# A minibinder against a Myxococcales YCII-related domain-containing protein

Target sequence: MRFIVMHKVDAKMEAGGPPDRKIIDDMGALVQGSLKDGVFLNGAGLHRSSRRVRLEVDRGGAGLSAVSGPYEGRNELVSGLVMISARSLDAAVEHAKTVSSSLGGAEVEVGPVVEPWDLGLMTKPGAAPERFLLLCKSTPADEAGHGGARHAAAARALSARLGDDGAVLAAESLAPAEKGSRLASASNGKRWWVDGPFAESKELIAGFSILQLPSKAEALAWADRYAAILGDNEVDVRELNDR

Starting binder: SIYQKINRFLIKVFLTFYMTVNKGEPITKEELEEMERTLKELSPYFNEGDREFFDQLYNKLKEKFEEQQ

All structures and changes in binding described here were computed, not measured.

## Step 1: N47Y/F53W

With N47Y/F53W, predicted binding came out about equal to that of the parent, the starting design, and neither change was kept. In a binder loop, N47 had hydrogen-bonded to the backbone of target D164 and G166. Tyrosine traded those bonds for broader packing that reached target S85, P129 and A167. In helix 3, W53 kept phenylalanine's contacts with target W117, A128 and P129 but lost P125.

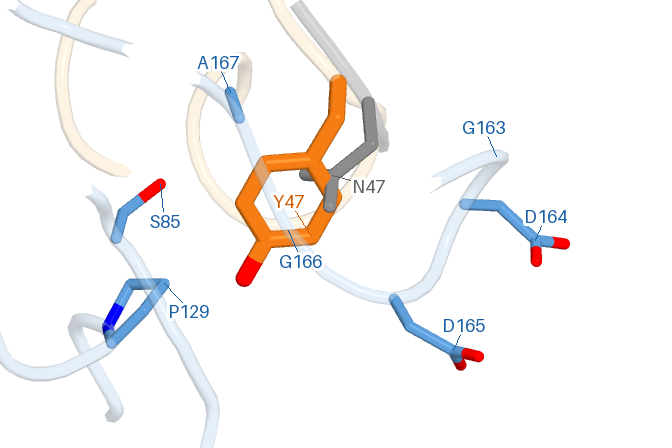
N47Y near target S85, P129 and G163 to A167, with the old side chain gray, the new one orange and target residues blue. Throughout, dashed lines are the polar contacts of just the one model drawn; the discussion ignores those that don't recur across predictions.

## Step 2: T16Y

The entry for T16Y read as an impaired binder in the prediction, and the parent stayed. Neither side chain at this helix 1 position touched the target consistently, so local contacts did not explain the result. Farther along the helix, binder Y3 lost target S159, and binder N7 lost its hydrogen bond to the target G43 backbone.

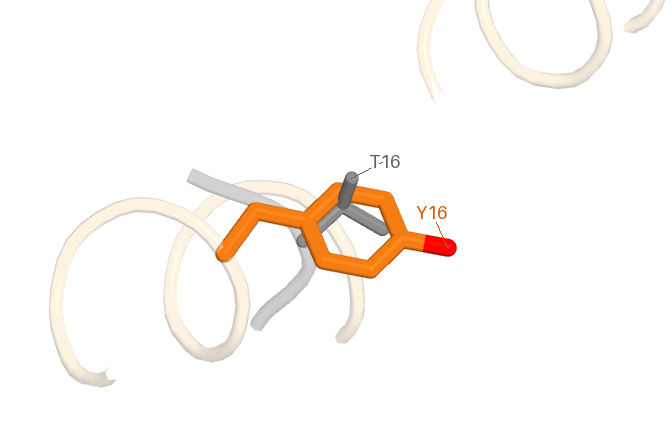
T16Y, with no target residue near enough to draw.

## Step 3: L15Y/Y18H/K23L

The predicted effect of L15Y/Y18H/K23L was weaker binding, and the set was discarded. All three lay in helix 1. Leucine 15 had rested on target V31 and Q32, whereas tyrosine met G28, V31 and L35. H18 preserved tyrosine's hydrogen bond to target D25 and its packing on L121, and L23 newly touched D25. The binder shifted, pulling its Y3 away from target S159 and V168. No single change could be blamed.

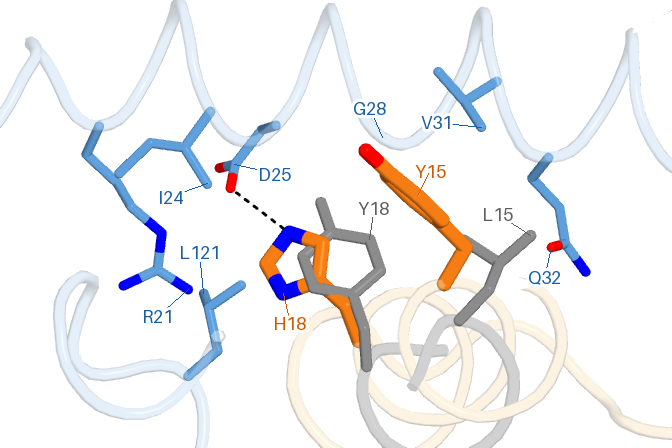
L15Y and Y18H among target I24, D25, G28, V31, Q32 and L121.

## Step 4: K23L

Against the target, the K23L form was predicted to perform far worse than the parent, and it was dropped. Neither lysine nor leucine had a lasting target contact here, leaving no direct explanation. Hydrogen bonds disappeared elsewhere, from binder N7 to target L169, binder R8 to target L41, and binder E25 to target Q32. Losing a positive charge near the target's acidic D25 may have mattered.

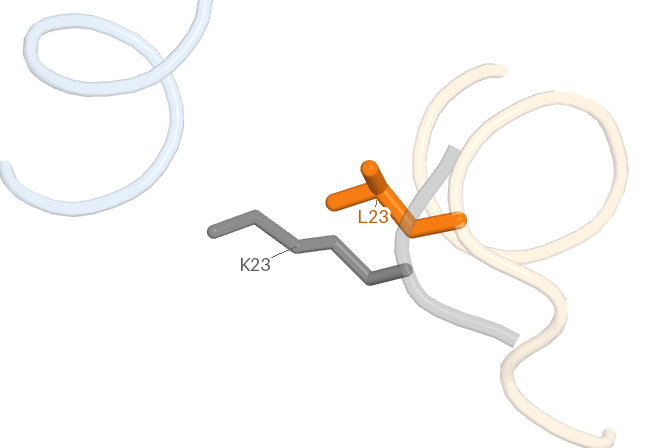
K23L, with no target residue within drawing distance.

## Step 5: I11M

The I11M variant was a drop, modelled to bind the target worse. From helix 1, isoleucine had covered target F40, N42 and G43, while methionine reached only F40. One turn away, binder N7 lost its hydrogen bonds to target G43 and R131 and its contact with M83. In this pose, the branched side chain apparently supported that polar network better.

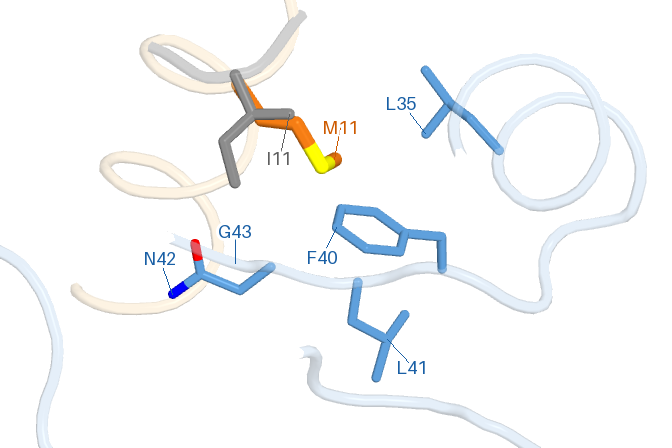
I11M beside target L35 and F40 to G43.

## Step 6: R8Q/I11M

With R8Q/I11M, predicted binding came out far weaker than the parent's, and the pair was rejected. Binder R8 had lain against target L41 and donated hydrogen bonds to the F40 and L41 backbone. The shorter, neutral glutamine only grazed that stretch, and M11 again met only target F40. Since I11M alone had cost less, the extra loss probably came from removing arginine.

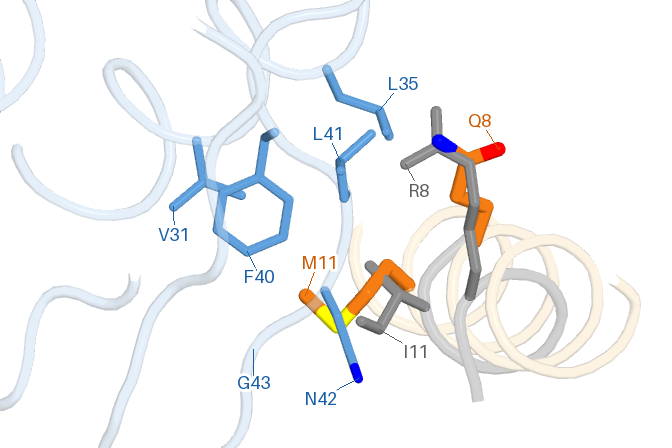
R8Q and I11M near target V31, L35 and F40 to G43.

## Step 7: Y3P/N22H/F53M

The entry for Y3P/N22H/F53M showed a predicted improvement, and this variant became the parent. Binder Y3 had packed on target S159, V168 and A170, with hydrogen bonds to S159 and the A170 backbone. Proline, which lacks a backbone NH but suits the start of a helix, rested on target A167 instead. At the helix's other end, N22 had hydrogen-bonded to target R21, whereas H22 leaned on L121 and bonded to its backbone. M53 retained target W117, P125 and P129 but lost A128.

The binder also moved, bringing its F14 onto target L121 and its Y18 onto I24 while separating its N7 from target N42. The gain may have reflected this new seating, and no one change could be credited.

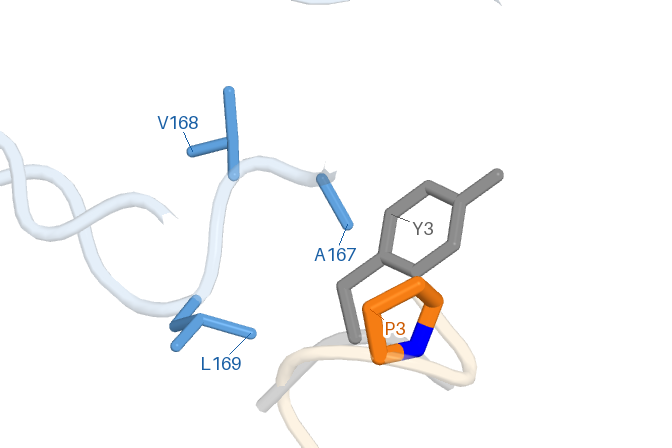
Y3P beside target A167, V168 and L169, with the old binder laid onto the new pose.

## Step 8: Q4D/F17M

The expected effect of Q4D/F17M was neither stronger nor weaker binding, so the parent remained. In helix 1, aspartate exchanged Q4's packing on target L169 and A170 for a salt bridge with R243. M17 settled against target L121, which phenylalanine had only brushed. The new contacts may simply have offset the lost ones.

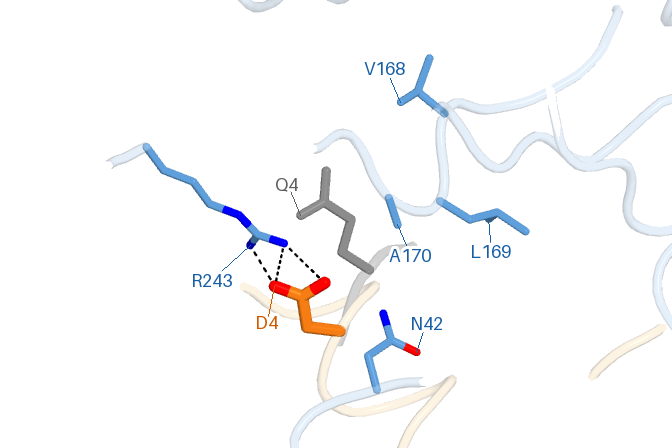
Q4D near target N42, L169, A170 and R243.

## Step 9: M19A

Against the target, the M19A form was computed to perform on a par with the parent and was not adopted. Methionine had reached from helix 1 to target A29 and Q32, while alanine scarcely met Q32. A salt bridge that binder K23 made with target D25 in this pose also vanished. Neither interaction seemed essential in this parent.

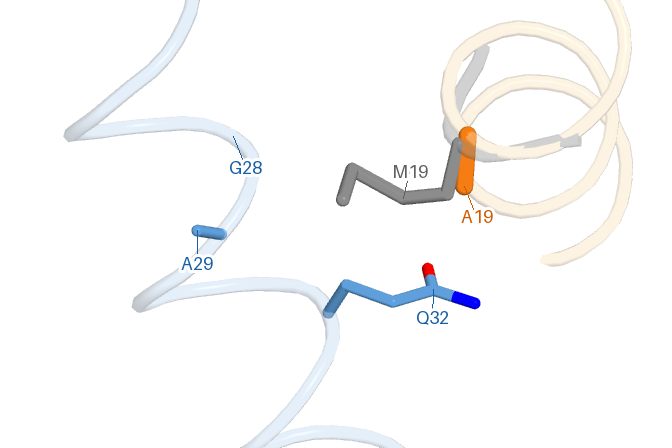
M19A facing target G28, A29 and Q32.

## Step 10: I11M

The I11M variant was a keeper, predicted to bind the target better, and it became the parent. In the shifted pose, isoleucine had touched only target N42, and the longer, flexible methionine added the aromatic F40. Binder M53 also moved from target W117 and P125 onto M122. The same change had hurt in step 5, where isoleucine already reached F40, so its value appeared to depend on how the helix sat.

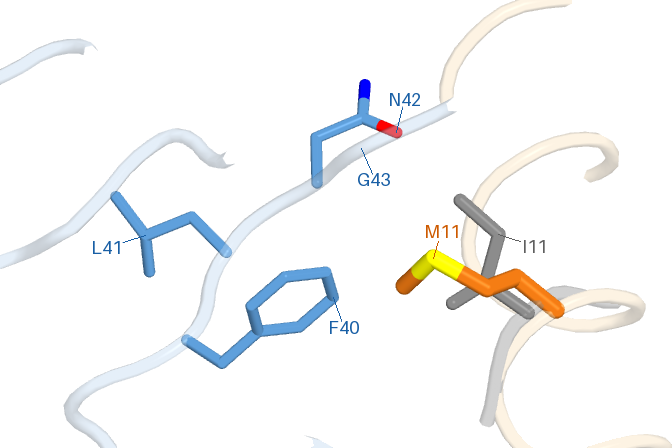
I11M next to target F40, L41, N42 and G43.

## Step 11: L15Y/Y18H

With L15Y/Y18H, predicted binding came out stronger than the parent's, and both changes were carried forward. L15 had touched only target V31, whereas tyrosine spread along that helix across G28, V31, Q32 and L35. Glycine's lack of a side chain plausibly left room for the ring. The smaller H18 kept contact with target I24 and L121 and the hydrogen bond to D25, and binder H22 regained packing on L121.

The pair had been part of the losing set in step 3, but with K23L and a different parent. Neither change was tested alone.

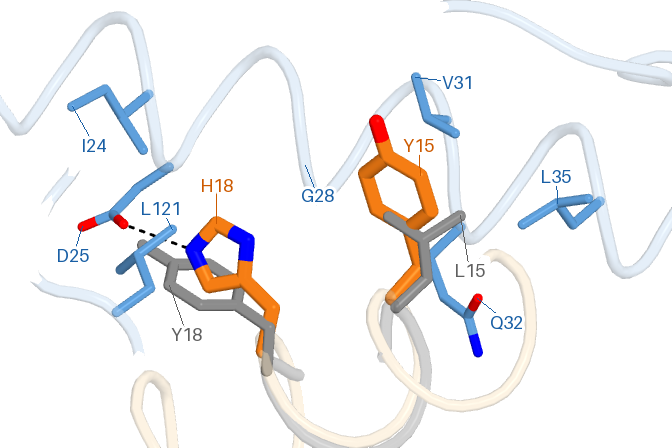
L15Y and Y18H against target I24, D25, G28, V31, Q32, L35 and L121.

## Step 12: E52Q

The entry for E52Q showed an equivalent binder by prediction, and E52 stayed. Both side chains at this helix 3 position lay on target P125 and hydrogen-bonded to the backbone of loop residues G126 and A127. A polar group of this length seemed sufficient, charged or not.

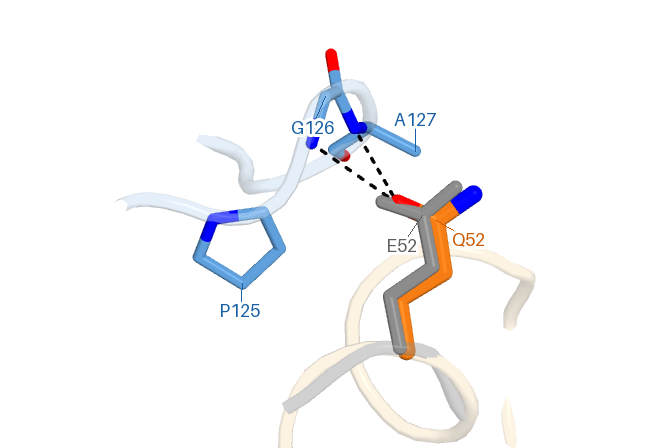
E52Q beside target P125, G126 and A127.

## Step 13: F14Y

The modelled effect of F14Y was essentially unchanged binding, and phenylalanine was retained. Either ring extended from helix 1 onto target P116 and L121. The added hydroxyl found no hydrogen-bond partner on the target, and binder H18 lost its contact with L121.

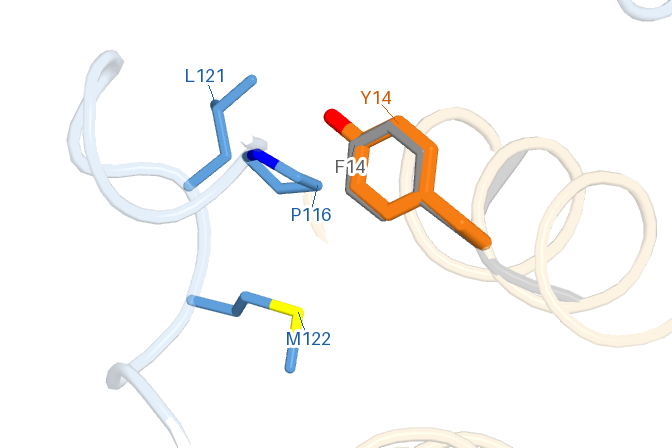
F14Y near target P116, L121 and M122.

## Step 14: K23R

Against the target, the K23R form was predicted to match the parent, which stayed. Arginine reproduced lysine's packing and salt bridge with target D25, as expected of another long, positively charged side chain.

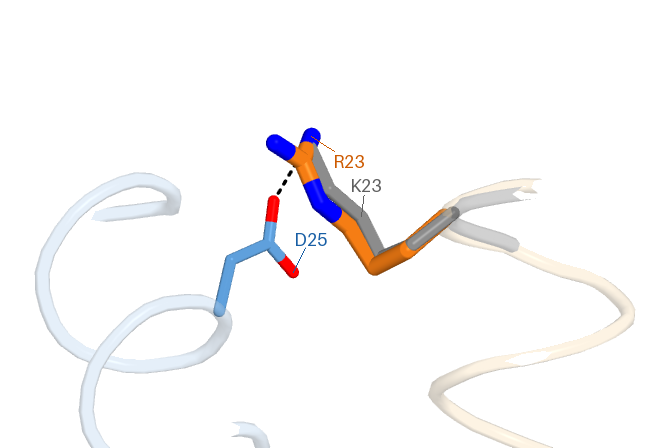
K23R opposite target D25.

## Step 15: F14W

The F14W variant was a drop, with weaker computed binding. Tryptophan kept target P116 and L121 and added M122, but binder Y15 next door lost target Q32. Given that tyrosine had been tolerated, the larger double ring may have crowded the site and nudged the helix.

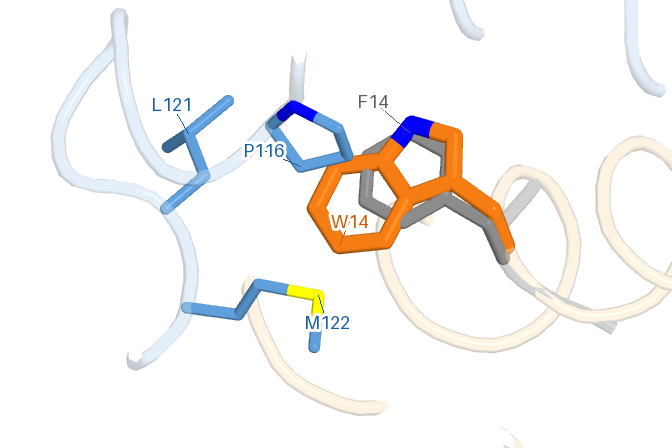
F14W against target P116, L121 and M122.

## Step 16: H18F/M19A/M53E

With H18F/M19A/M53E, predicted binding came out far weaker than the parent's, and none was kept. F18 touched target D25 and G28 but could not supply histidine's hydrogen bond to D25, and it left I24 and L121. A19 kept target Q32 but lost G28 and A29. E53 abandoned the hydrophobic target M122 for P125 and a hydrogen bond to the G126 backbone.

The pose shifted, and binder M11 lost target N42. Because M19A had been neutral in an earlier parent, the other two changes were the likelier causes, though neither was isolated.

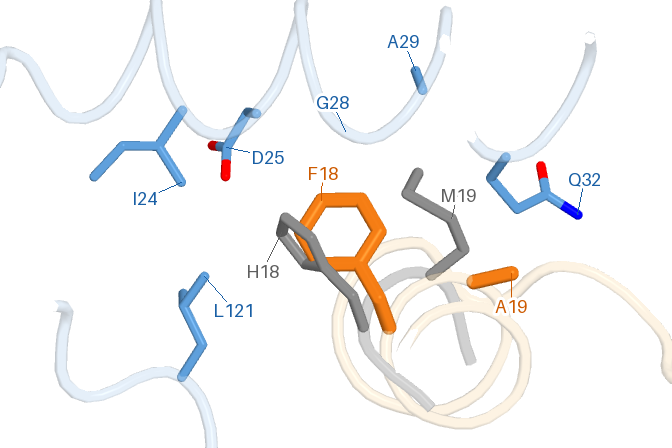
H18F and M19A near target I24, D25, G28, A29, Q32 and L121.

## Step 17: K12E/Q56I/L57Y

The entry for K12E/Q56I/L57Y showed no predicted gain or loss, and the parent stood. In helix 1, E12 largely gave up lysine's packing on target L35. In helix 3, I56 stayed on target M122 but lost glutamine's contact and hydrogen bond with T123, while Y57 met M122 as leucine had. New contacts between binder R8 and target L41 may have compensated.

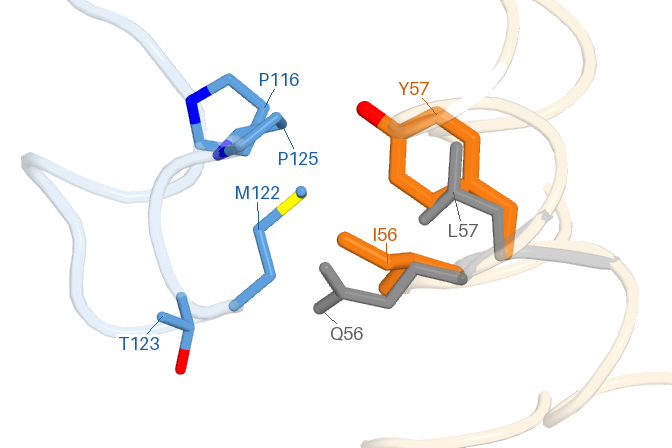
Q56I and L57Y near target P116, M122, T123 and P125.

## Final design

The best design was the step 11 variant, Y3P/I11M/L15Y/Y18H/N22H/F53M. It was predicted to bind far better than the start, with a confidently modelled interface.

Final sequence: SIPQKINRFLMKVFYTFHMTVHKGEPITKEELEEMERTLKELSPYFNEGDREMFDQLYNKLKEKFEEQQ

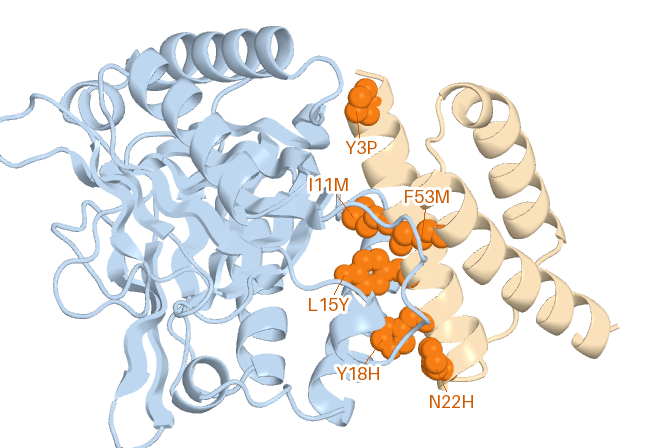
The final complex, with the target pale blue, the binder pale orange and the side chains that differ from the start as orange spheres.

## What the predictions favored

Binder helix 1 carried most of the interface. Near its start, P3, Q4 and N7 lay against the target's A167 to A170 strand, with N7 hydrogen-bonding to R131. In the final pose, the predictions favored a flexible hydrophobic methionine at 11 for target F40 and N42, and a single aromatic ring at 14 for P116 and L121. Tyrosine at 15, lying along target G28 to L35, was favored together with histidine at 18, a hydrogen-bonding ring for D25. Binder H22 bonded to the target L121 backbone, and either lysine or arginine at 23 paired with D25.

Helix 3 held the target's M122 to A127 loop. Glutamate or glutamine served at binder position 52, while the hydrophobic M53 and L57 joined Q56 around target M122.

The predictions argued against tryptophan at 14 and, in the starting pose, against tyrosine at 16, leucine at 23 and probably glutamine at 8. Phenylalanine at 18 and glutamate at 53 were suspect only as part of a group. Extra contacts did not reliably improve predicted binding, and a change disfavored in one pose could be favored once the binder had shifted.